# Mutating an antibody Fv against a Pelagicoccus N-acetyltransferase

The target, possibly one domain of the N-acetyltransferase: MNNSPVPVLHDAAACKFYTDDGAYLLYSRESDILRIEHVFVPDHLRGQSLAAHLVKQAVAYSDSIGTKVRPICSYAKAFLERSPELHKSIVAPSPPGTPQSDFAGQT

The starting Fv: VH: QVQLVESGGGVVQPGRSLRLSCAASGFTFSSYGMHWVRQTTGKGLEWVAIIFIKGSVKYYADSVKGRLTISRDNSKNTLYLQMNSLRVEDTALYYCARARTKRRSYGDAFDIWGQGTMVTVSS VL: DIQMTQSPSTLSASVGDRVTITCRASQSVYKLLAWYQQKPGKAPNLLIYKASTLQSGVPSRFSGSGSGTEFTLTISSLQPDDFATYYCQQGDGYSTFGQGTRVEIK

Predicted complex (target, then binder):
């Protein structure tokens, strides 16, 4: 494991955060909401907190542009649920009768 | 003209090795991620491997891990696939393909393909 | 692995018909979906990427739609040049392809 954070780069035109090693996060804009749509981390890079780093960068960007984050992908949902320090930056949980788009892990 | 040309296919026995080459021309090879994709009548198209613009970053399909190795030589505009411990199920037409985007982010589709080189693994 | 399932496997159509091919992913791929056309003895040709963006040089009778798990390729008025096999592909690092849909002359 290297001793430095892997640099996360941002391609705003492609709505993507990424690393040179092939990890990435894709998002979209819906009015004042930044939707975290997809996170991919190559298998051998898992366990290095890379997906968490990508989500944190997306949340920081969302804060900087005055939006709230809606986690769509299952990793982002789980990570943000266990990260109470970031709850101010995400949309509140949906009320009963939740629209399909709010929870990727529906049964 | 933008072109990819594969070579090095042939007929080999199981357990043997082959090295495929893909010569690129008409574009800045070093700016693109490159892939190998293979095709059989029974399974259709199957992705095999990717190599990033820096040749040290590579990923493989589970079916070929540990046996096939993708590499590139940017100074020769050439992509390679070293195929070891070949199995009958590796019999296929092998294409090289260029990732569409030339940014450091990864290709989401393949916009340029070669015509393929045939690999037949049989006794 | 993300499984990509196309339907139908074979489709018979006449020149001028509207043709629709469906691709379903086993889990969400967002809009990371491409469509290819392949004729016998030739390499695949990219038609559409990011679910709905036409590749340069592809006729406007081709269109793509969908996101998440359900995607559609539509040919609005089939031409003689369009009889071919079509593949969907979820696309990047660990790509997978659908099994293909052959469009034949009725």
């Amino acid at each position: 494991m290297n001793n430095s954070p892997v640099p996360v780069l941002h391609d705003a035109a492609a709505c993507k955060f990424y690393t040179d090693d092939g990890a990435y996060l894709l998002y979209s804009r819906e009015s004042d909401i930044l939707r975290i749509e997809h996170v991919f981390v190559p298998d051998h890079l898992r366990g290095q907190s890379l997906a968490a780093h990508l989500v944190k960068q997306a949340v920081a960007y969302s804060d900087s542009i005055g939006t709230k984050v809606r986690p769509i992908c299952s990793y982002a949902k789980a990570f943000l649920e266990r990260s109470p320090e970031l709850h101010k930056s995400i949309v509140a949980p949906s009320p009963p009768g939740t629209p399909q788009s709010d929870f990727a892990g529906q049964t | 003209q933008v072109q990819l040309v594969e070579s090095g296919g042939g007929v080999v026995q199981p357990g043997r090795s082959l090295r495929l080459s893909c010569a690129a021309s008409g574009f800045t090879f070093s700016s693109y991620g490159m892939h190998w994709v293979r095709q059989t009548t029974g399974k259709g198209l199957e992705w095999v491997a990717i190599i990033f613009i820096k040749g040290s970053v590579k990923y493989y399909a589970d079916s070929v891990k540990g046996r096939l190795t993708i590499s590139r030589d940017n100074s020769k505009n050439t992509l390679y696939l070293q195929m070891n411990s070949l199995r009958v199920e590796d019999t296929a037409l092998y294409y090289c393909a260029r990732a569409r985007t030339k940014r450091r982010s990864y290709g989401d589709a393949f916009d340029i393909w070669g015509q393929g080189t045939m690999v037949t693994v049989s006794s | 692995d993300i499984q990509m399932t196309q339907s139908p496997s074979t489709l018979s159509a006449s020149v001028g018909d509207r043709v629709t091919i469906t691709c379903r992913a086993s889990q969400s791929v967002y809009k990371l979906l491409a469509w290819y056309q392949q004729k016998p003895g030739k390499a695949p040709n990219l038609l559409i990427y990011k679910a709905s963006t036409l590749q340069s040089g592809v006729p406007s009778r081709f269109s793509g739609s969908g996101s998440g798990t359900e995607f559609t390729l539509t040919i609005s008025s089939l031409q003689p040049d369009d009889f071919a096999t079509y593949y969907c592909q979820q696309g990047d690092g660990y790509s997978t392809f659908g099994q293909g849909t052959r469009v034949e002359i009725k």

The site spanned the target's strand residues K16, Y24, L26, E37, H38 and F40, the loop around D21, and nearby P42, D43 and H44. Numbering is sequential along each chain. All structures and binding effects here were calculated, and only experiments could confirm them. Each candidate was compared with the parent sequence, the best design up to that point.

## 1. Heavy-chain F52Y

F52, in CDR-H2, rested against the target's G22. Adding a hydroxyl was predicted to impair binding. No reliable pose emerged, perhaps because the ring had little room for a polar tip.

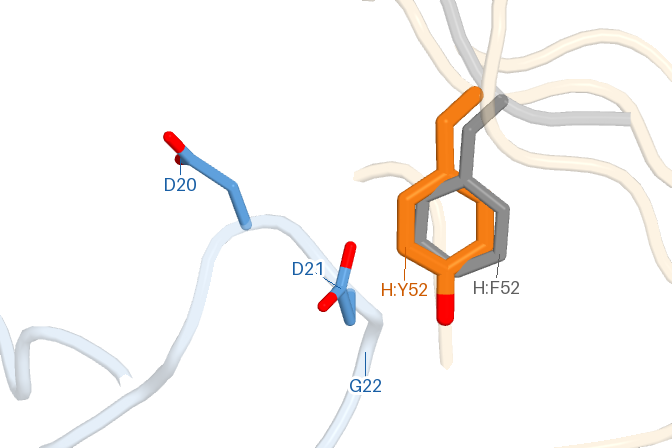
Heavy-chain F52Y near target D20, D21 and G22, with the old side chain gray, the new one orange and target residues blue. The close-ups each come from a single predicted structure, whose polar contacts are dashed; the discussion ignores those that don't recur across predictions.

## 2. Light-chain S28T

S28, in CDR-L1, only grazed the target's H38. With threonine, the modelled interaction got weaker and the pose became uncertain. So marginal a contact did not explain the loss.

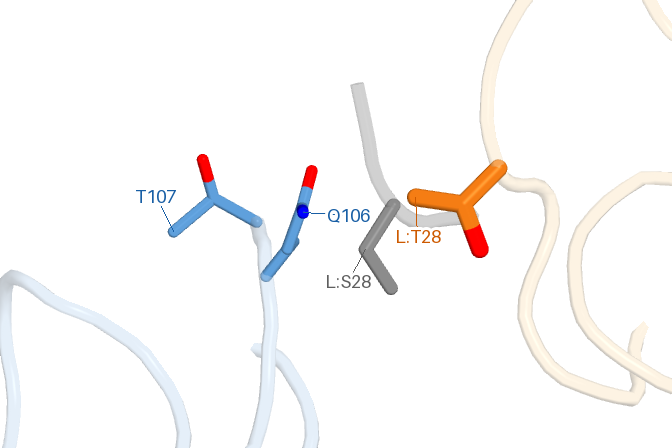
Light-chain S28T with target Q106 and T107.

## 3. Heavy-chain R103A

R103, in CDR-H3, had no lasting contact with the target. Trimming it to alanine was predicted to stabilize the complex, and the mutation was kept. Alanine made no steady contact either, so any benefit was probably indirect, perhaps through loop shape.

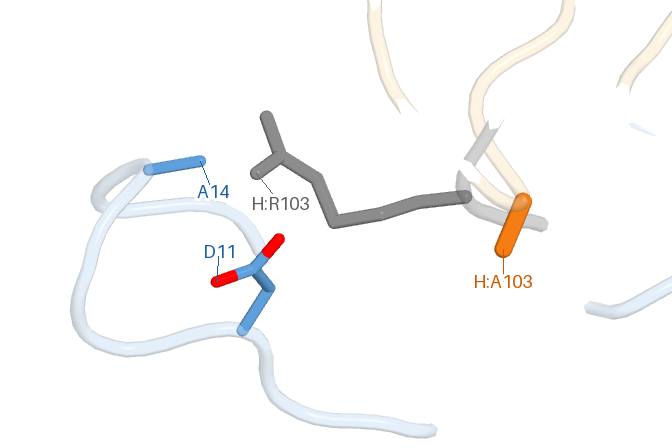
Heavy-chain R103A with target D11 and A14.

## 4. Light-chain L32I and Y94F

L32, in CDR-L1, packed against the target's Y24 and L26. Y94, in CDR-L3, touched F40 and D43 and hydrogen-bonded to the D43 backbone. The pair was predicted to destabilize the complex, and no dependable pose was found. Either the shifted branch or the missing hydroxyl could have been responsible.

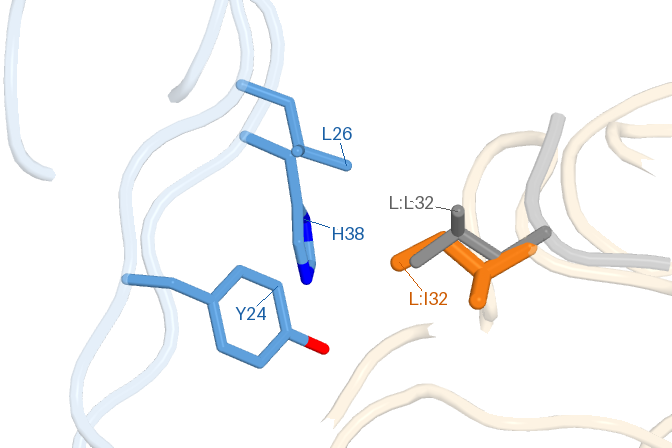
Light-chain L32I beside target Y24, L26 and H38.

## 5. Heavy-chain F52E and light-chain G93N

Heavy-chain F52 lay against the target's D21 and G22, while light-chain G93, in CDR-L3, bonded to Y24 through its backbone. The modelled interaction became much weaker, with no settled pose. Glutamate may have been repelled by D21, or asparagine may have crowded the light-chain loop.

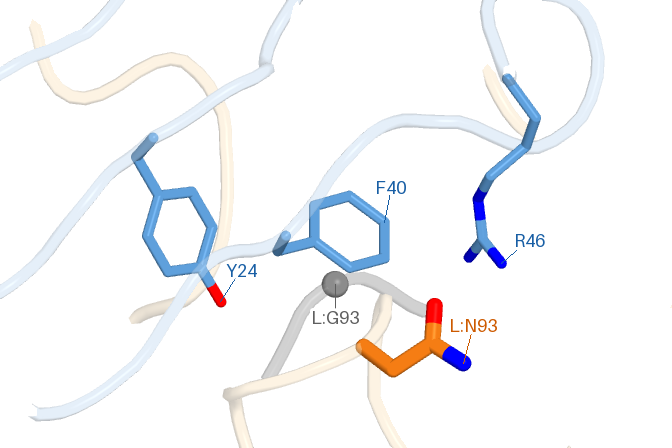
Light-chain G93N overlaid on the parent's pose, with target Y24, F40 and R46.

## 6. Light-chain Y94F

This candidate changed only Y94, the partner of the target's F40 and D43. It was predicted to impair binding severely and could not be placed reliably. Phenylalanine keeps the ring, so the hydroxyl's bond to the D43 backbone was probably important.

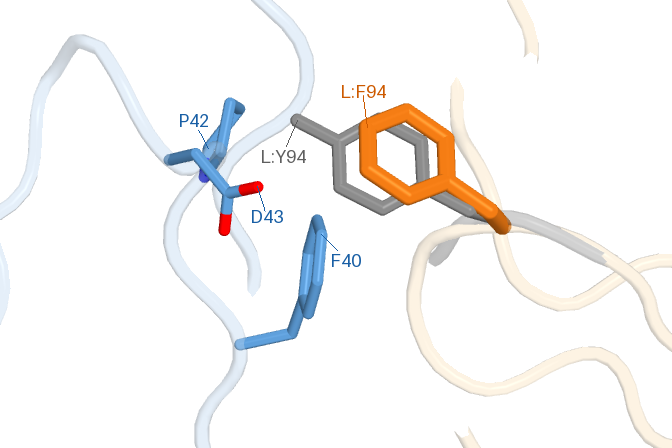
Light-chain Y94F overlaid on the parent's pose, with target F40, P42 and D43.

## 7. Heavy-chain Y59L and light-chain S28T

Heavy-chain Y59, in CDR-H2, hydrogen-bonded to the target's D21 backbone and packed against P42 and H44. Light-chain S28 brushed H38. Together the mutations were predicted to destabilize the complex greatly, leaving its arrangement unclear. Leucine lacks tyrosine's hydroxyl and flat ring, but S28T had already been unfavorable alone and may have contributed.

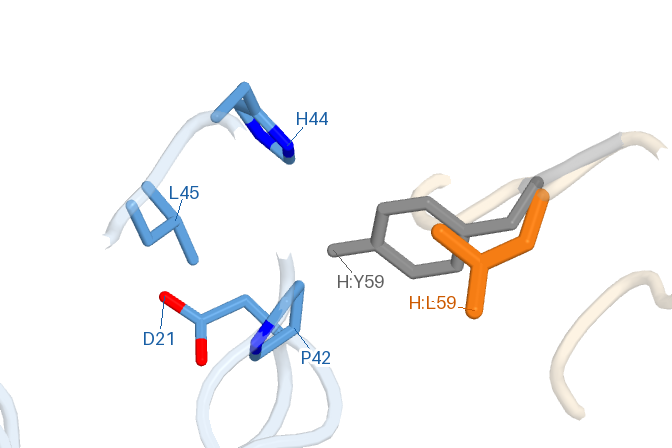
Heavy-chain Y59L overlaid on the parent's pose, with target D21, P42, H44 and L45.

## 8. Light-chain D92I

D92, in CDR-L3, hydrogen-bonded to the target's Y24 and H38 and also leaned on H38. Isoleucine made the modelled interaction far weaker, and no trustworthy pose resulted. Its branch next to the backbone may have fitted this loop poorly.

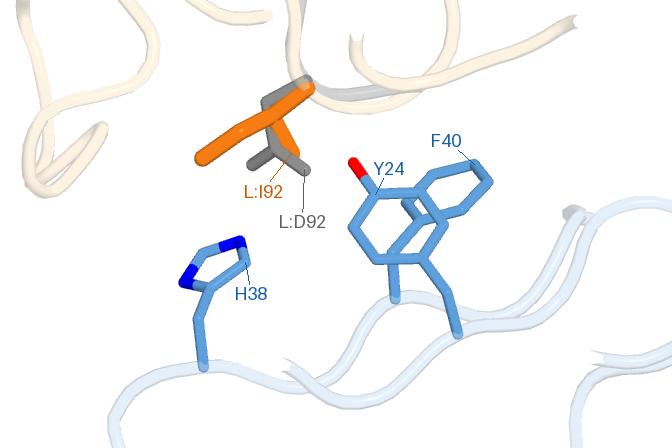
Light-chain D92I overlaid on the parent's pose, with target Y24, H38 and F40.

## 9. Heavy-chain K54R and Y106H

K54, in CDR-H2, skimmed the target's D20, and Y106, in CDR-H3, covered G22, Y24 and F40. Predicted binding was essentially unchanged, so the parent sequence stayed. Both replacements kept those contacts, although light-chain Y94 stopped packing against D43. Retaining a positive charge and a flat ring apparently sufficed.

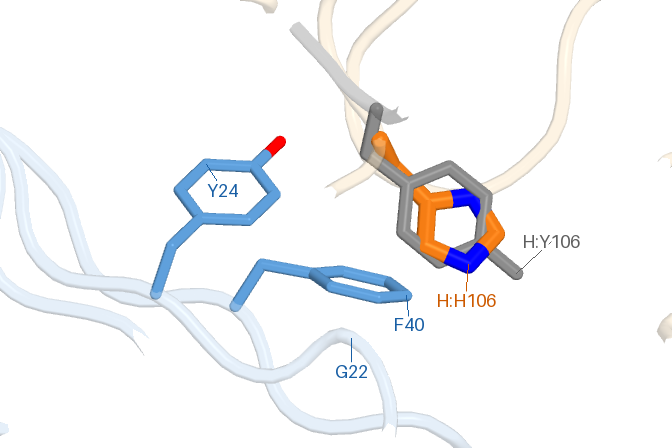
Heavy-chain Y106H beside target G22, Y24 and F40.

## 10. Heavy-chain G107E

G107, in CDR-H3, made only glancing contact with the target's Y24. Glutamate was predicted to improve binding and joined R103A in the parent sequence. It found no steady partner, so the contacts left the gain unexplained.

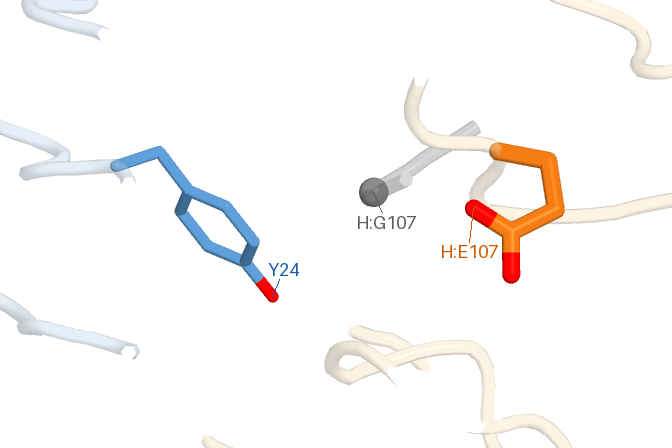
Heavy-chain G107E near target Y24.

## 11. Light-chain G93E

The backbone of G93 hydrogen-bonded to the target's Y24. A large destabilization was predicted for glutamate, with no well-defined pose. As may have happened with asparagine, the position seemed to need glycine's small size or backbone freedom.

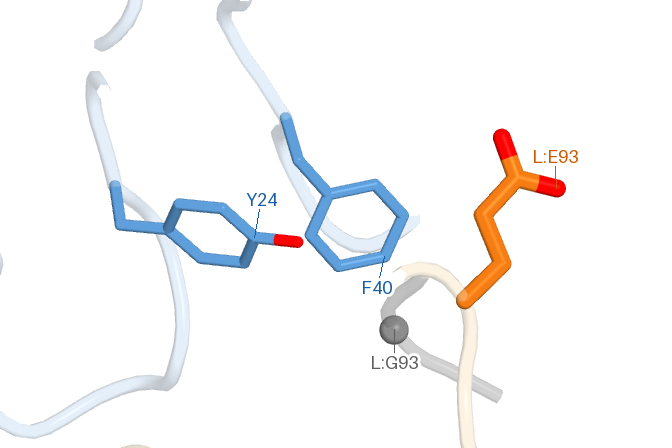
Light-chain G93E with target Y24 and F40.

## 12. Light-chain Y30L

Y30, in CDR-L1, lay across the target's L26, E37 and H38. Leucine was predicted to impair binding sharply, and the Fv's placement became doubtful. A smaller, nonaromatic side chain probably could not cover this patch.

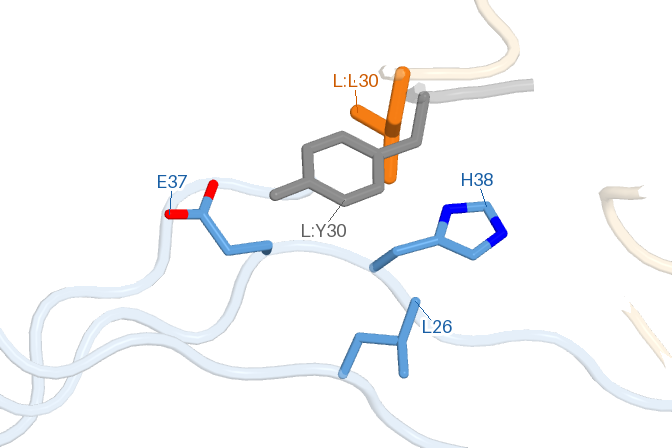
Light-chain Y30L beside target L26, E37 and H38.

## 13. Heavy-chain G55S and Y106W

G55, in CDR-H2, had no steady partner, while Y106 now packed against the target's G22 and Y24. The modelled interaction got much stronger, and both mutations were carried forward.

W106 packed against G22, Y24 and F40, hydrogen-bonded to the G22 backbone, and bonded to K16 through its own backbone. Heavy-chain R104 gained a salt bridge with D20, and heavy-chain S105 settled against Y18. S55 made no lasting contact. Tryptophan's broad ring and NH donor offered a plausible explanation, but neither mutation was tested alone.

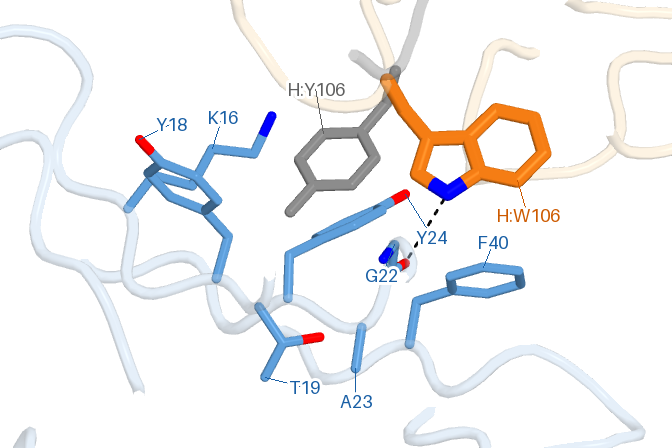
Heavy-chain Y106W among target K16, Y18, T19, G22, A23, Y24 and F40.

## 14. Heavy-chain W106P

Proline replaced the tryptophan that linked the target's K16, G22, Y24 and F40. This was predicted to destabilize the complex. P106 still touched G22 and Y24 but lost F40 and both hydrogen bonds. A new salt bridge from heavy-chain E107 to K16 apparently could not make up for the missing aromatic ring.

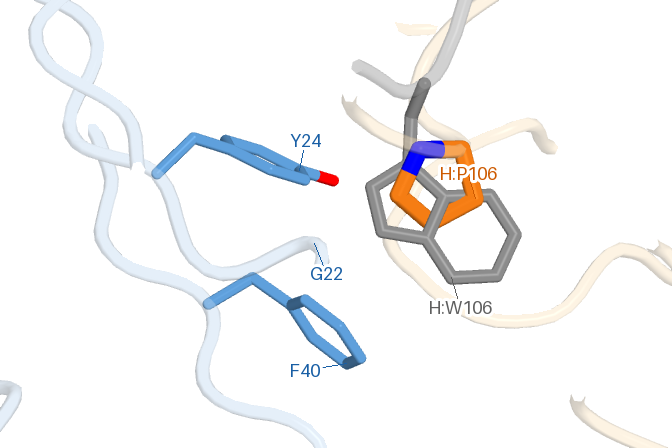
Heavy-chain W106P beside target G22, Y24 and F40.

## 15. Light-chain Y30N

Y30 still spanned the target's L26, E37 and H38. With asparagine, the modelled interaction weakened drastically. N30 only just reached the target's Y27 and E37. Both a polar and a nonpolar replacement had now fared badly, suggesting that the ring's size and shape mattered.

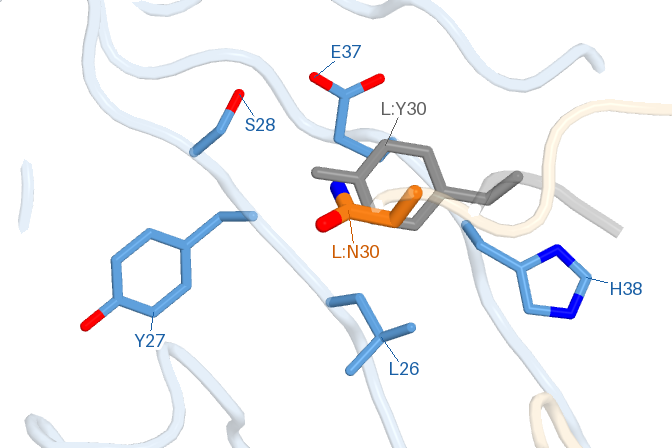
Light-chain Y30N with target L26, Y27, S28, E37 and H38.

## 16. Light-chain D92L

D92 again held hydrogen bonds to the target's Y24 and H38. Leucine left predicted binding about level and was not adopted.

L92 packed against H38 and bonded to Y24 through its backbone. Heavy-chain K54 gained a salt bridge with D20, and light-chain Y30 a bond to the E37 backbone. Meanwhile, heavy-chain W106 lost its bond to K16, light-chain G93 its bond to Y24, and light-chain L32 its contact with L26. These shifts may have cancelled out. Charge thus seemed dispensable at position 92, and isoleucine's problem was more likely shape, although it was tested in an earlier parent.

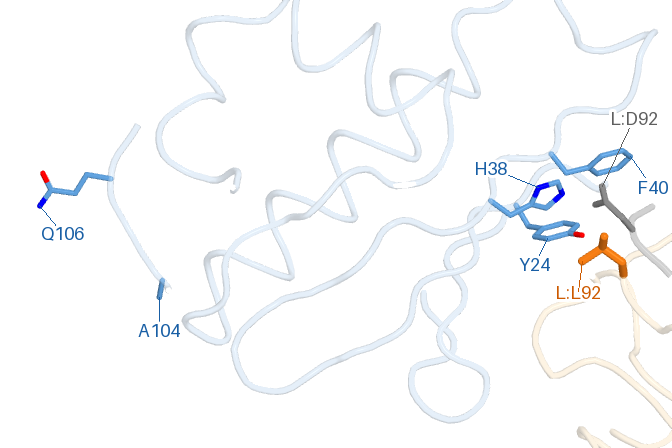
Light-chain D92L with target Y24, H38, F40, A104 and Q106.

## 17. Light-chain D92Q and Y94W

D92 bonded to the target's Y24 and H38, while Y94 touched F40 and bonded to the D43 backbone. The combination was predicted to impair binding.

Q92 bonded to H38, touched F40 and reached Y24 with its backbone, while light-chain G93 lost its Y24 bond. W94 packed against F40, P42 and D43 but made no hydrogen bond. That loss echoed Y94F, though glutamine's share could not be separated.

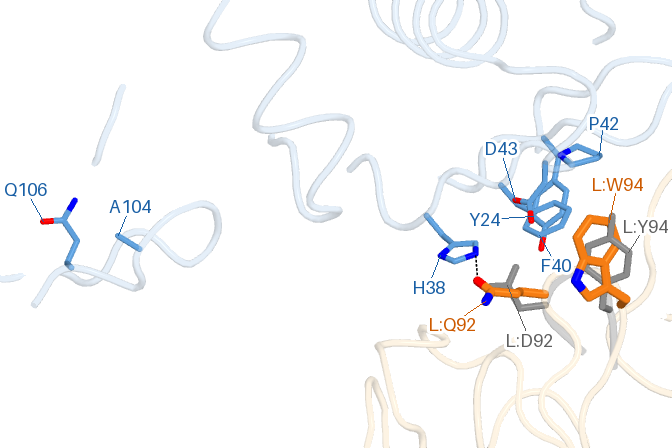
Light-chain D92Q and Y94W with target Y24, H38, F40, P42, D43, A104 and Q106.

## What this target wants from a binder

Candidate 13 was the best overall, carrying heavy-chain G55S, R103A, Y106W and G107E with an unchanged light chain. It had a confidently modelled interface and was predicted to bind far more strongly than the starting Fv.

Its sequence: VH: QVQLVESGGGVVQPGRSLRLSCAASGFTFSSYGMHWVRQTTGKGLEWVAIIFIKSSVKYYADSVKGRLTISRDNSKNTLYLQMNSLRVEDTALYYCARARTKARSWEDAFDIWGQGTMVTVSS VL: DIQMTQSPSTLSASVGDRVTITCRASQSVYKLLAWYQQKPGKAPNLLIYKASTLQSGVPSRFSGSGSGTEFTLTISSLQPDDFATYYCQQGDGYSTFGQGTRVEIK

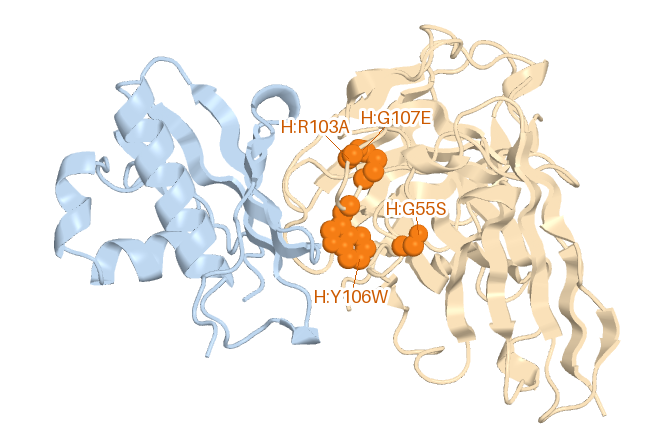
The final complex, with the target pale blue, the Fv pale orange and mutated side chains as orange spheres.

In the heavy chain, the predictions favored an aromatic ring at 106 over the target's G22, Y24 and F40, with tryptophan best when paired with S55. They supported keeping F52 against G22 and, less certainly, Y59 against D21, P42 and H44. Heavy-chain V57, R104 and S105 also lined the site, at D21, D20 and Y18, but were never varied. A103 and E107 helped without steady contacts.

In the light chain, the predictions favored a tyrosine ring at 30 over L26, E37 and H38, glycine at 93 beside Y24, and tyrosine at 94 with its hydroxyl reaching the D43 backbone. Position 92 accepted aspartate or leucine, and L32, against Y24 and L26, was never changed alone. The changes to avoid were shrinking Y30, removing the Y94 hydroxyl, giving G93 a side chain, and placing threonine at light-chain 28, isoleucine at light-chain 92, tyrosine at heavy-chain 52 or proline at heavy-chain 106.